# Side-chain replacements in a minibinder against a DUF1579 protein

How does a small helical protein hold on to a surface of strands and loops where aromatic rings lie among polar and charged groups? Burying nonpolar surface is favorable, but any polar group covered along the way loses its water and needs a new partner. Here the target is a DUF1579 domain-containing protein from an Aliiglaciecola species, and the binder has 68 residues. All structures and binding effects below are computed and would need checking by experiment.

Target sequence: MVLSVNCHSLLYAQPSKLYQYEPSVKHPYGVVNPKAPEQIRDFAALVGNSQCQSTARNPDGTWQQPEAILWRYKYIMNGLAIQDETLKPDGSHSGSIRQYLPDEKKWFVHYYSSSSPTTALPAWSGNKTKDGNIILYREQKAPNGMEGFYRITFFDISDAKFEWKGEWVDKEEKIVYPTWKISCKKKV

Starting binder: SKSEEIFLYAIVVMQQAENVGIMGLDKEKTLKSIDKFLKFAKKNGTKEEIKVYKKVFEKRKKKVKKLN

A model of the two together, with the target as the first chain:
Amino acid sequence: MVLSVNCHSLLYAQPSKLYQYEPSVKHPYGVVNPKAPEQIRDFAALVGNSQCQSTARNPDGTWQQPEAILWRYKYIMNGLAIQDETLKPDGSHSGSIRQYLPDEKKWFVHYYSSSSPTTALPAWSGNKTKDGNIILYREQKAPNGMEGFYRITFFDISDAKFEWKGEWVDKEEKIVYPTWKISCKKKV
Amino acid sequence: SKSEEIFLYAIVVMQQAENVGIMGLDKEKTLKSIDKFLKFAKKNGTKEEIKVYKKVFEKRKKKVKKLN
């Protein structure tokens, strides 16, 4: 007389499998989930800690002195998404949650900050380009009413370093005005 | 041109003002930057340009003043 109910057949997932790609002692920045969209890997080279120089443009058109920031990327949501956070010298923190939505065929990036928490997170959207850059847009009308975007570009991406630039552009991207740049090196 | 100079100036100042809470920019420096821009626009812009920029930047100043 054998109890034929197989309790092993009722186990669909173990708690450790629900978290196995999270940041851990072995993988401090997490790992990609094999079931994630292929595009989750678009940010893979940025995963880790980076030491960066951040330079903003002055209203007179000159560039400010560079400011050192720390910039960390990691996998979150069990390797299904990416989170970044920056730390500035004044102790302020900011970051984004980055998700690729296959049905929209786009990345969506939602920004948050310790210095100005908000009820509605500003968002950017975009994609990796054929030349290996990542370009994100947020609608931003110029103060004179001209329609346009703030355009973010990640470029020169490698395992050792990457570049970031922020530009105001009109709708046809014929006017391009750089207002921010960040140059990053991966920490050991 | 003067109109182009005012336009590029305005883009940077508005971006700073919009990012005070997002990028941790200094609230007081941002308010001063808006005032400095409006003075520049008043000196160098057409009557119509001054009217447009004043409207949008006075609205932005109110939002910046509400931040902590």
């Amino acid at each position: 007389m054998v109890l034929s109910v197989n309790c092993h057949s009722l186990l669909y997932a173990q708690p450790s499998k629900l978290y196995q790609y999270e940041p851990s002692v072995k993988h401090p920045y997490g790992v990609v989930n094999p079931k994630a969209p292929e595009q989750i890997r678009d940010f893979a080279a940025l995963v880790g800690n980076s030491q960066c120089q951040s330079t903003a443009r002055n209203p007179d058109g000159t560039w400010q002195q560079p400011e050192a920031i720390l910039w960390r990327y990691k996998y979150i949501m069990n390797g299904l998404a990416i989170q970044d956070e920056t730390l500035k010298p004044d102790g302020s923190h900011s970051g984004s949650i980055r998700q690729y939505l296959p049905d929209e065929k786009k990345w969506f990036v939602h920004y948050y900050s310790s210095s100005s928490p908000t009820t509605a997170l500003p968002a950017w959207s975009g994609n990796k380009t054929k030349d290996g850059n990542i370009i994100l847009y947020r609608e931003q009308k110029a103060p004179n009413g001209m329609e346009g975007f703030y355009r973010i570009t990640f470029f020169d991406i490698s395992d050792a370093k990457f570049e970031w630039k922020g530009e105001w552009v009109d709708k046809e991207e014929k006017i391009v005005y750089p207002t921010w740049k960040i140059s990053c090196k991966k920490k050991v | 041109s003067k109109s182009e100079e005012i336009f590029l100036y305005a883009i940077v100042v508005m971006q700073q003002a919009e990012n005070v809470g997002i990028m941790g920019l200094d609230k007081e420096k941002t308010l001063k930057s808006i005032d400095k821009f409006l003075k520049f626009a008043k000196k160098n812009g057409t009557k119509e340009e001054i009217k447009v920029y004043k409207k949008v930047f006075e609205k932005r100043k109110k939002k910046v003043k509400k931040l902590n």

In the starting model, the binder's first helix lies against the target's Pro59, Trp168, Tyr177 and the loop around Pro143, which the third helix also touches. The binder loop after the first helix reaches the target's Tyr111 and Trp180. Each round makes a pair of replacements in the best design so far, called the parent sequence.

## Round 1: F7M and L8I

Against the target, the F7M and L8I variant is predicted to perform far worse than the parent sequence. Met7 touches the same target residues as Phe7 (Ala142, Asn144, Met146 and Trp168), and Ile8, like Leu8, meets the target's Tyr177. These contacts do not explain the drop, though a flexible chain may be a poor substitute for a flat ring.

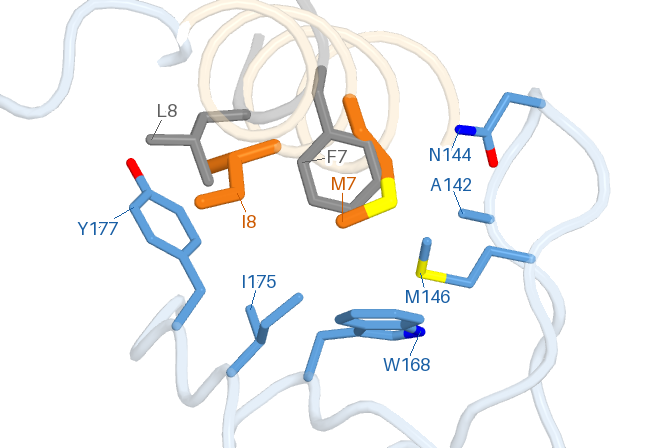
F7M and L8I near the target's Met146, Trp168 and Tyr177, with old side chains gray, new ones orange and target residues blue. Each close-up shows one of several predicted models, with close polar atoms joined by dashes; the text goes by what most predictions agree on, which may be fewer bonds.

## Round 2: Y9F and F57I

The binder bearing Y9F and F57I is expected to engage the target much less tightly than the parent sequence does. Position 9 sheds a hydroxyl but stays on the target's Pro59, while position 57, in the third helix, loses its ring but stays on the target's Pro143. The binder's Gln15 also loses its hydrogen bond to the target's Thr179. Either replacement could be responsible.

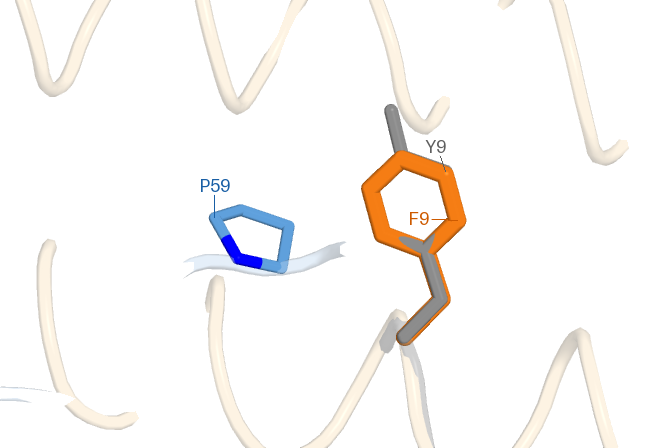
Y9F beside the target's Pro59.

## Round 3: Q16L and G21I

Once Q16L and G21I are introduced, predicted binding becomes far weaker. Gln16 only grazes the target, and Leu16 finds no lasting contact. In the binder's loop, Ile21 gains a backbone hydrogen bond to the target's Ser116. Glycine permits backbone angles that isoleucine resists, so the loop may be strained despite that bond.

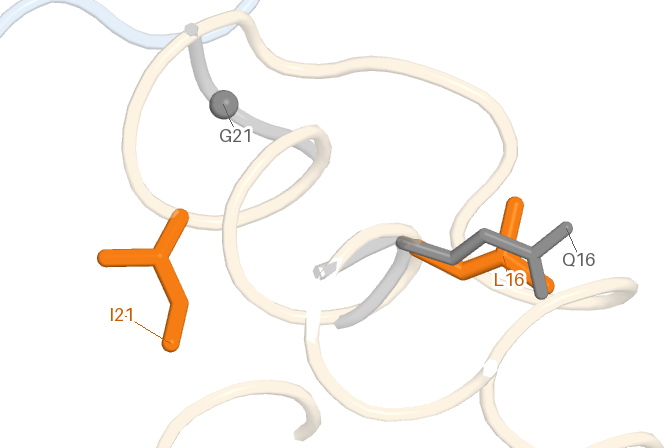
G21I and Q16L, with the old binder laid onto the new pose and no target residue close enough to draw.

## Round 4: V13A and Q16K

The computed effect of V13A and Q16K is to weaken binding. Ala13 keeps the contact Val13 makes with the target's Pro59, using a smaller side chain. Lys16 also reaches Pro59 and hydrogen-bonds to the backbone of the target's Arg57. That gain may not repay the lost bulk, or the cost of bringing a positive charge near an arginine.

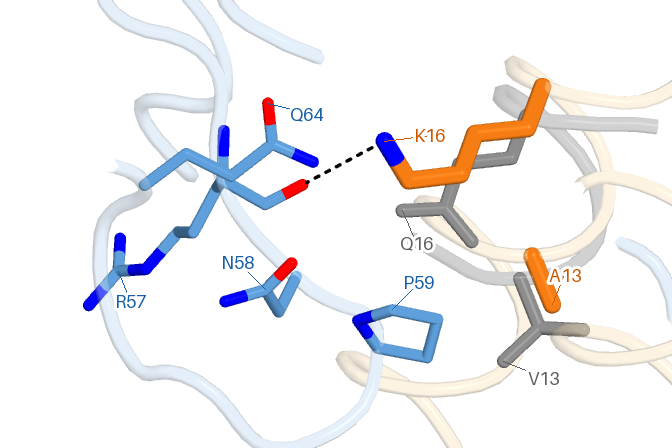
V13A and Q16K with the target's Arg57, Asn58, Pro59 and Gln64.

## Round 5: F7Y and F57L

Predicted binding after F7Y and F57L is far weaker. The complex cannot be modelled reliably, so the new contacts are unknown. In the parent sequence, both phenylalanines lean on the target's loop from Ala142 to Met146, and altering them together may unsettle that end of the interface.

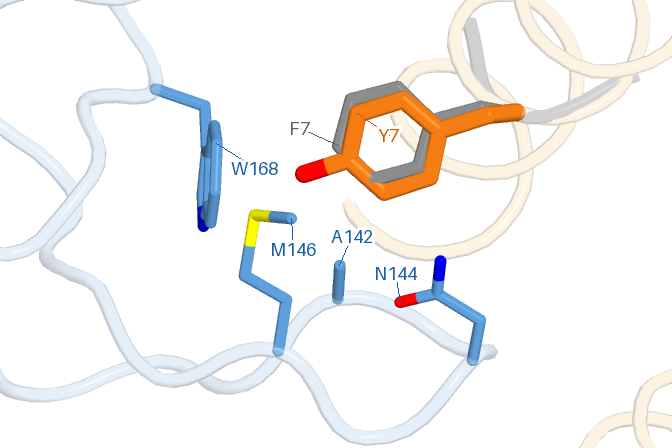
F7Y with the target's Ala142, Asn144, Met146 and Trp168.

## Round 6: Y9H and N19T

The Y9H and N19T variant is predicted to outperform the parent sequence. Where Tyr9 simply rests on the target's Pro59, His9 also hydrogen-bonds to its backbone and touches the target's Asp60. Thr19 hardly meets the target, but the binder's neighboring Val20 and Gly21 gain backbone hydrogen bonds to the target's Ser116 and Lys88, respectively. Both regions may contribute, and this variant becomes the parent sequence.

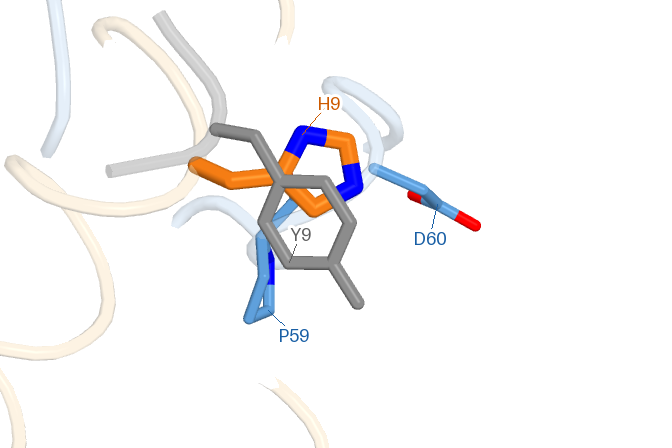
Y9H with the target's Pro59 and Asp60.

## Round 7: A10E and Q16H

With A10E and Q16H, the binder is expected to engage the target far less tightly, and no dependable pose emerges. In the parent sequence, Ala10 sits against the target's Pro143 and Gln16 against its Pro59. A carboxylate pressed onto a proline ring would lack a partner, which is one possible cause, but His16 cannot be excluded.

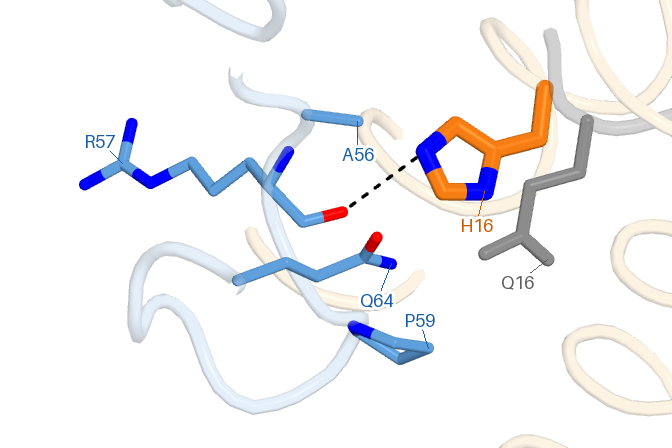
Q16H with the target's Ala56, Arg57, Pro59 and Gln64.

## Round 8: H9N and M23S

Once H9N and M23S are in place, predicted binding is neither much tighter nor much weaker, and the parent sequence stays. Asn9 preserves the histidine's hydrogen bond to the backbone of the target's Pro59. Ser23 gives up the methionine's packing against the target's Ala56, Thr179 and Trp180, which suggests that this packing is dispensable.

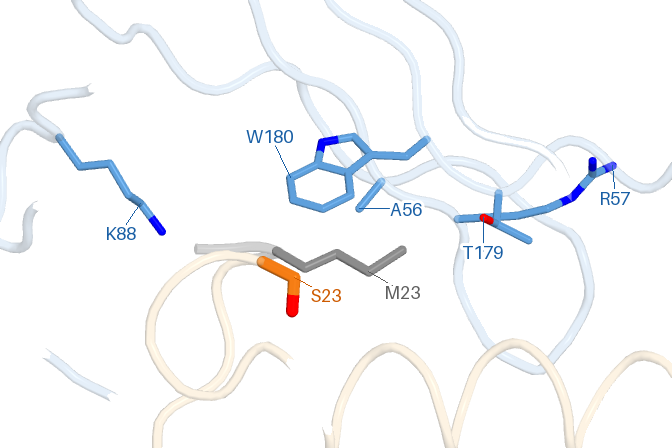
M23S with the target's Ala56, Lys88, Thr179 and Trp180.

## Round 9: V12A and L67F

What V12A and L67F do to predicted binding is weaken it sharply. Val12 lies along the target's Arg57, Asn58 and Pro59, whereas Ala12 keeps only Pro59 and picks up Tyr177. The binder's position 67 only brushes the target with either side chain. The backbone hydrogen bonds from the binder's Val20 and Gly21 to the target's Ser116 and Lys88 also vanish, so the disturbance seems to extend beyond position 12.

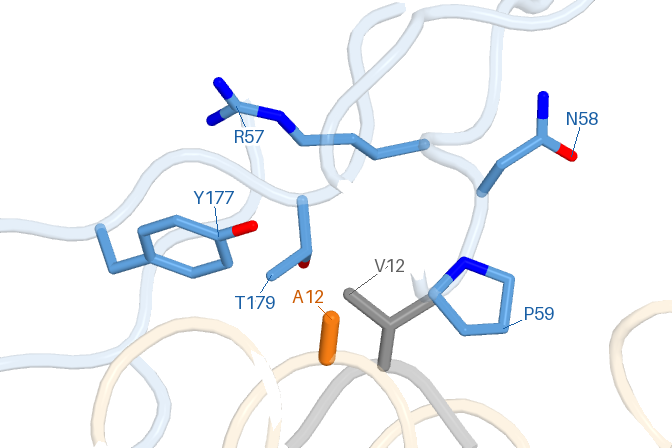
V12A with the target's Arg57, Asn58, Pro59 and Tyr177.

## Round 10: H9R and M14Q

Binding after H9R and M14Q is computed to be stronger. Arg9 loses the histidine's hydrogen bond but stays against the target's Pro59 and Asp60, where a positive charge should be welcome. Gln14 retains the methionine's contact with the target's Pro143, reaches its Gln140 and hydrogen-bonds to the backbone of its Lys141. The binder's Glu18 also forms a salt bridge with the target's Arg138. Better polar pairing is a plausible explanation, and both replacements enter the parent sequence.

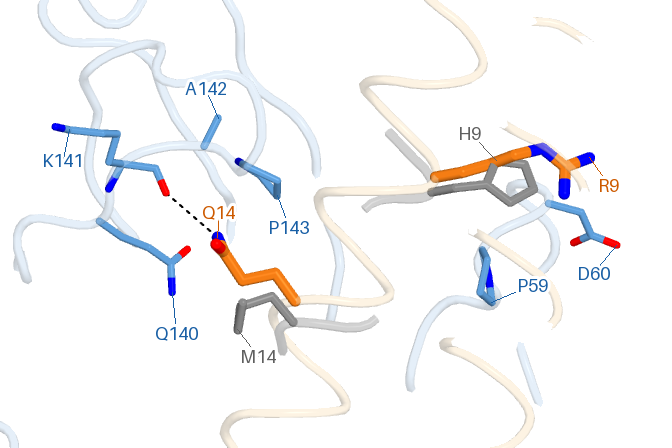
M14Q and H9R with the target's Pro59, Asp60, Gln140, Lys141 and Pro143.

## Round 11: L8M and V12G

Against the target, the L8M and V12G variant is predicted to do worse than the parent sequence. Met8 maintains the leucine's contact with the target's Tyr177, but Gly12 has no side chain to cover the target's Asn58 and Pro59. The salt bridge from the binder's Glu18 is lost too. As in round 9, shrinking position 12 accompanies a loss, although the partner replacements prevent a clean comparison of alanine with glycine.

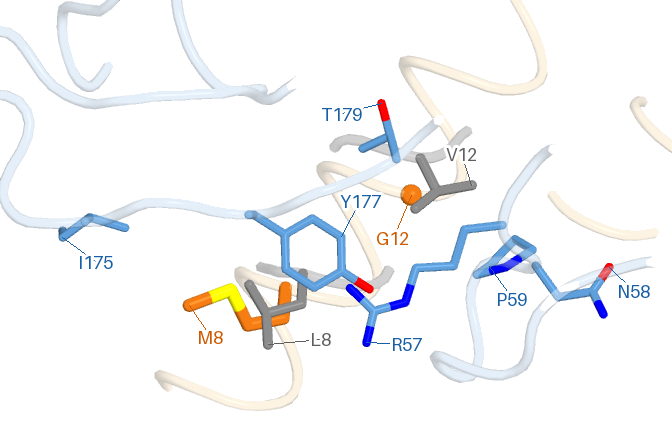
V12G and L8M with the target's Asn58, Pro59 and Tyr177.

## Round 12: R9K and M23H

The binder bearing R9K and M23H is expected to hold the target about as tightly as the parent sequence, which is retained. Lys9 keeps the positive charge but only skims the target's Pro59 and Asp60. His23 gives up the methionine's contact with the target's Thr179 and gains a hydrogen bond to its Trp180. Either both changes matter little or they offset each other.

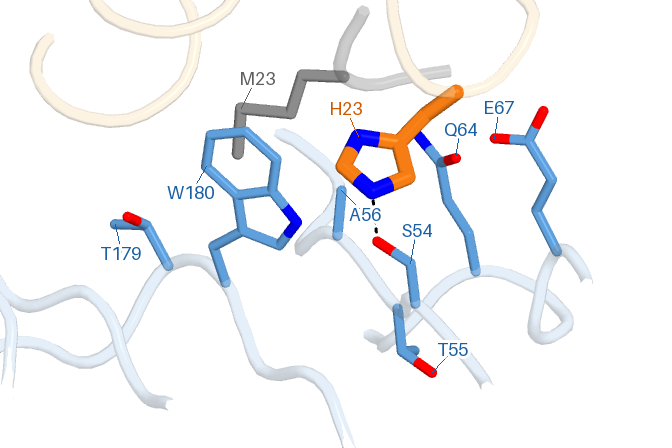
M23H with the target's Ala56, Thr179 and Trp180.

## Round 13: R9K and A10G

Introducing R9K and A10G leaves predicted affinity about where it is, so neither is carried forward. This time Lys9 rests on the target's Pro59, though not on Asp60. Gly10 lacks the methyl group with which alanine meets the target's Pro143. That small contact appears expendable, and lysine again seems an acceptable stand-in for arginine.

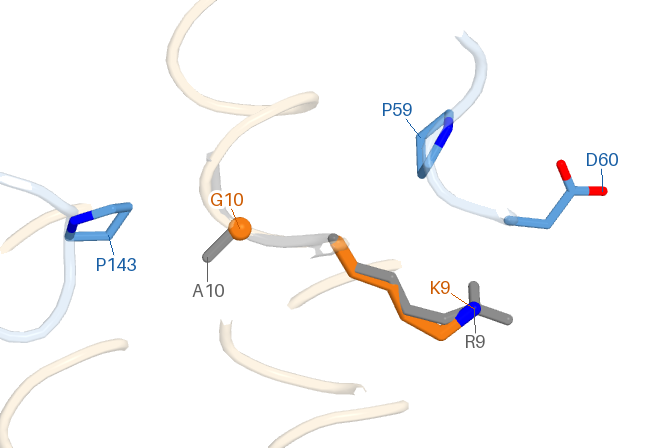
R9K and A10G with the target's Pro59, Asp60 and Pro143.

## Round 14: L8D and M23E

The modelled effect of L8D and M23E is weaker binding. Asp8 puts a carboxylate where leucine meets the target's Tyr177. Glu23 hydrogen-bonds to the target's Ser54 and touches its Lys88 and Trp180, but also comes close to its Glu67. Since serine and histidine seem tolerated at position 23, repulsion between like charges is a reasonable suspect, as is stripping water from Asp8.

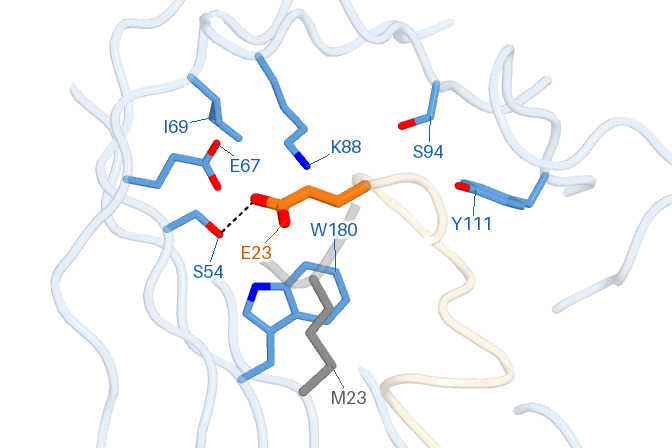
M23E with the target's Ser54, Glu67, Lys88 and Trp180, the old binder laid onto the new pose.

## Round 15: F7L and G21A

Binding after F7L and G21A is predicted to be much weaker. Leu7 touches only the target's Asn144, abandoning Ala142, Met146 and Trp168. Ala21 exchanges the glycine's backbone hydrogen bonds to the target's Lys88 and Ser92 for one to Ser116, the partner Ile21 takes in round 3. Any side chain here may reroute the loop, so both replacements are plausible causes.

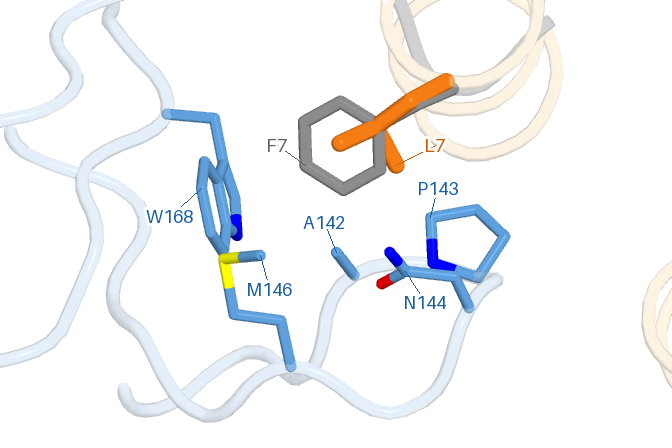
F7L with the target's Ala142, Asn144, Met146 and Trp168.

## Round 16: F7H and R9Y

The F7H and R9Y variant is predicted to perform far worse than the parent sequence, and its placement on the target is uncertain. His7 offers a smaller, polar ring where phenylalanine meets the target's Met146 and Trp168. Tyr9 restores the starting residue and removes the positive charge beside the target's Asp60. Without a trustworthy pose, the contacts cannot settle the cause.

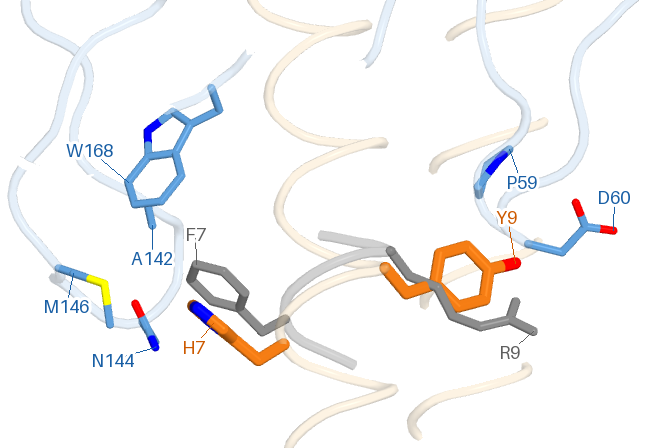
F7H and R9Y with the target's Pro59, Asp60, Met146 and Trp168.

## Round 17: F7I and Q16F

Carrying F7I and Q16F, the binder is expected to grip the target far less tightly. Phe16, like Gln16, lies on the target's Pro59. Ile7 repeats the pattern of Leu7, keeping only the target's Asn144. Hydrophobicity alone seems insufficient at position 7, where the size and shape of the phenyl ring probably matter.

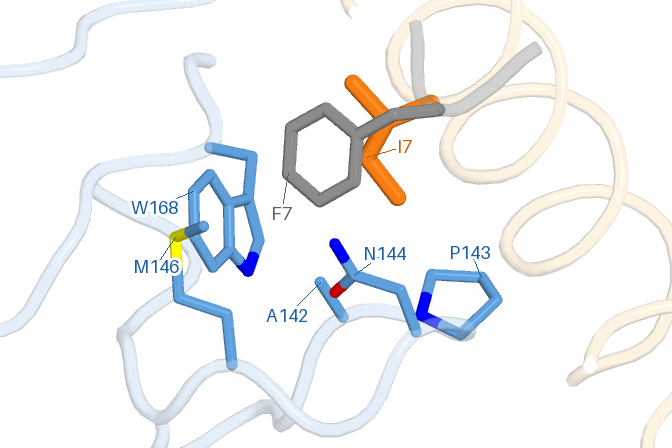
F7I with the target's Ala142, Asn144, Met146 and Trp168.

## Round 18: Q16L and T19N

Once Q16L and T19N are introduced, the design becomes a tighter binder by prediction, and both are kept. Leu16 replaces glutamine against the target's Pro59, a sensible nonpolar match. Asn19 restores the starting residue and, like threonine, makes only glancing contact. The binder's Ile22 gains contact with the target's His93, and the backbone of its Met23 hydrogen-bonds to the target's Gln64. Q16L also appears in round 3, which points to G21I as the trouble there, although the parent sequences differ.

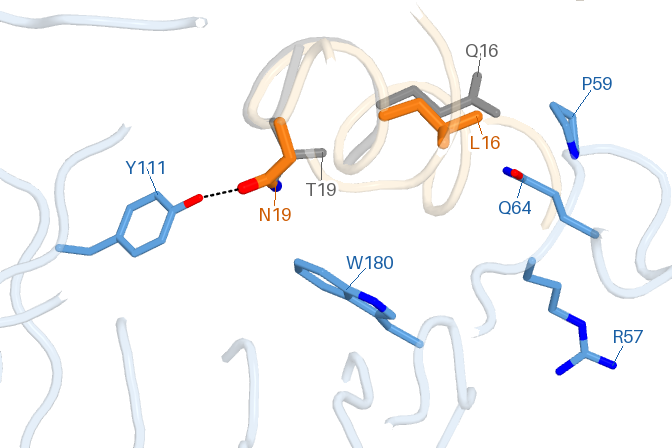
Q16L and T19N with the target's Arg57, Pro59, Gln64, Tyr111 and Trp180.

## The resulting design

The best design overall is that of round 18, which differs from the start by Y9R, M14Q and Q16L. It is predicted to bind far better than the starting binder, and its interface is modelled with confidence.

Final binder: SKSEEIFLRAIVVQQLAENVGIMGLDKEKTLKSIDKFLKFAKKNGTKEEIKVYKKVFEKRKKKVKKLN

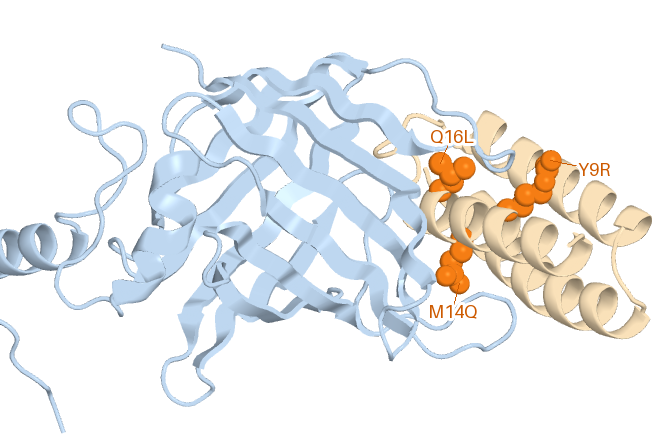
The final complex, with the target pale blue, the binder pale orange and side chains that differ from the start as orange spheres.

## What this target wants from a binder

Because every round pairs replacements, these preferences are inferences. The predictions most consistently favor phenylalanine at binder position 7, against the target's Ala142, Asn144, Met146 and Trp168. Variants with methionine, tyrosine, leucine, histidine or isoleucine there all fare far worse. The predictions also favor keeping the binder's Phe57 on the target's Pro143 and its Leu8 on the target's Tyr177.

Around the target's Pro59, the predictions favor nonpolar cover from the binder's Val12, Val13 and Leu16, with a polar or positive residue at position 9, near the target's Asp60. Along the target's Arg138 to Lys141, they favor polar partners, supplied by the binder's Gln14, Gln15 and Glu18. In the binder's loop, they favor Gly21, whose backbone bonds to the target's Lys88 and Ser92, next to Ile22, which packs against the target's strands.

Binder positions 10 and 23 appear more forgiving, accepting glycine at the first and serine or histidine at the second. The predictions disfavor acidic residues at binder positions 8, 10 and 23, smaller side chains at 12, added side chains at 21 and replacement of either interface phenylalanine.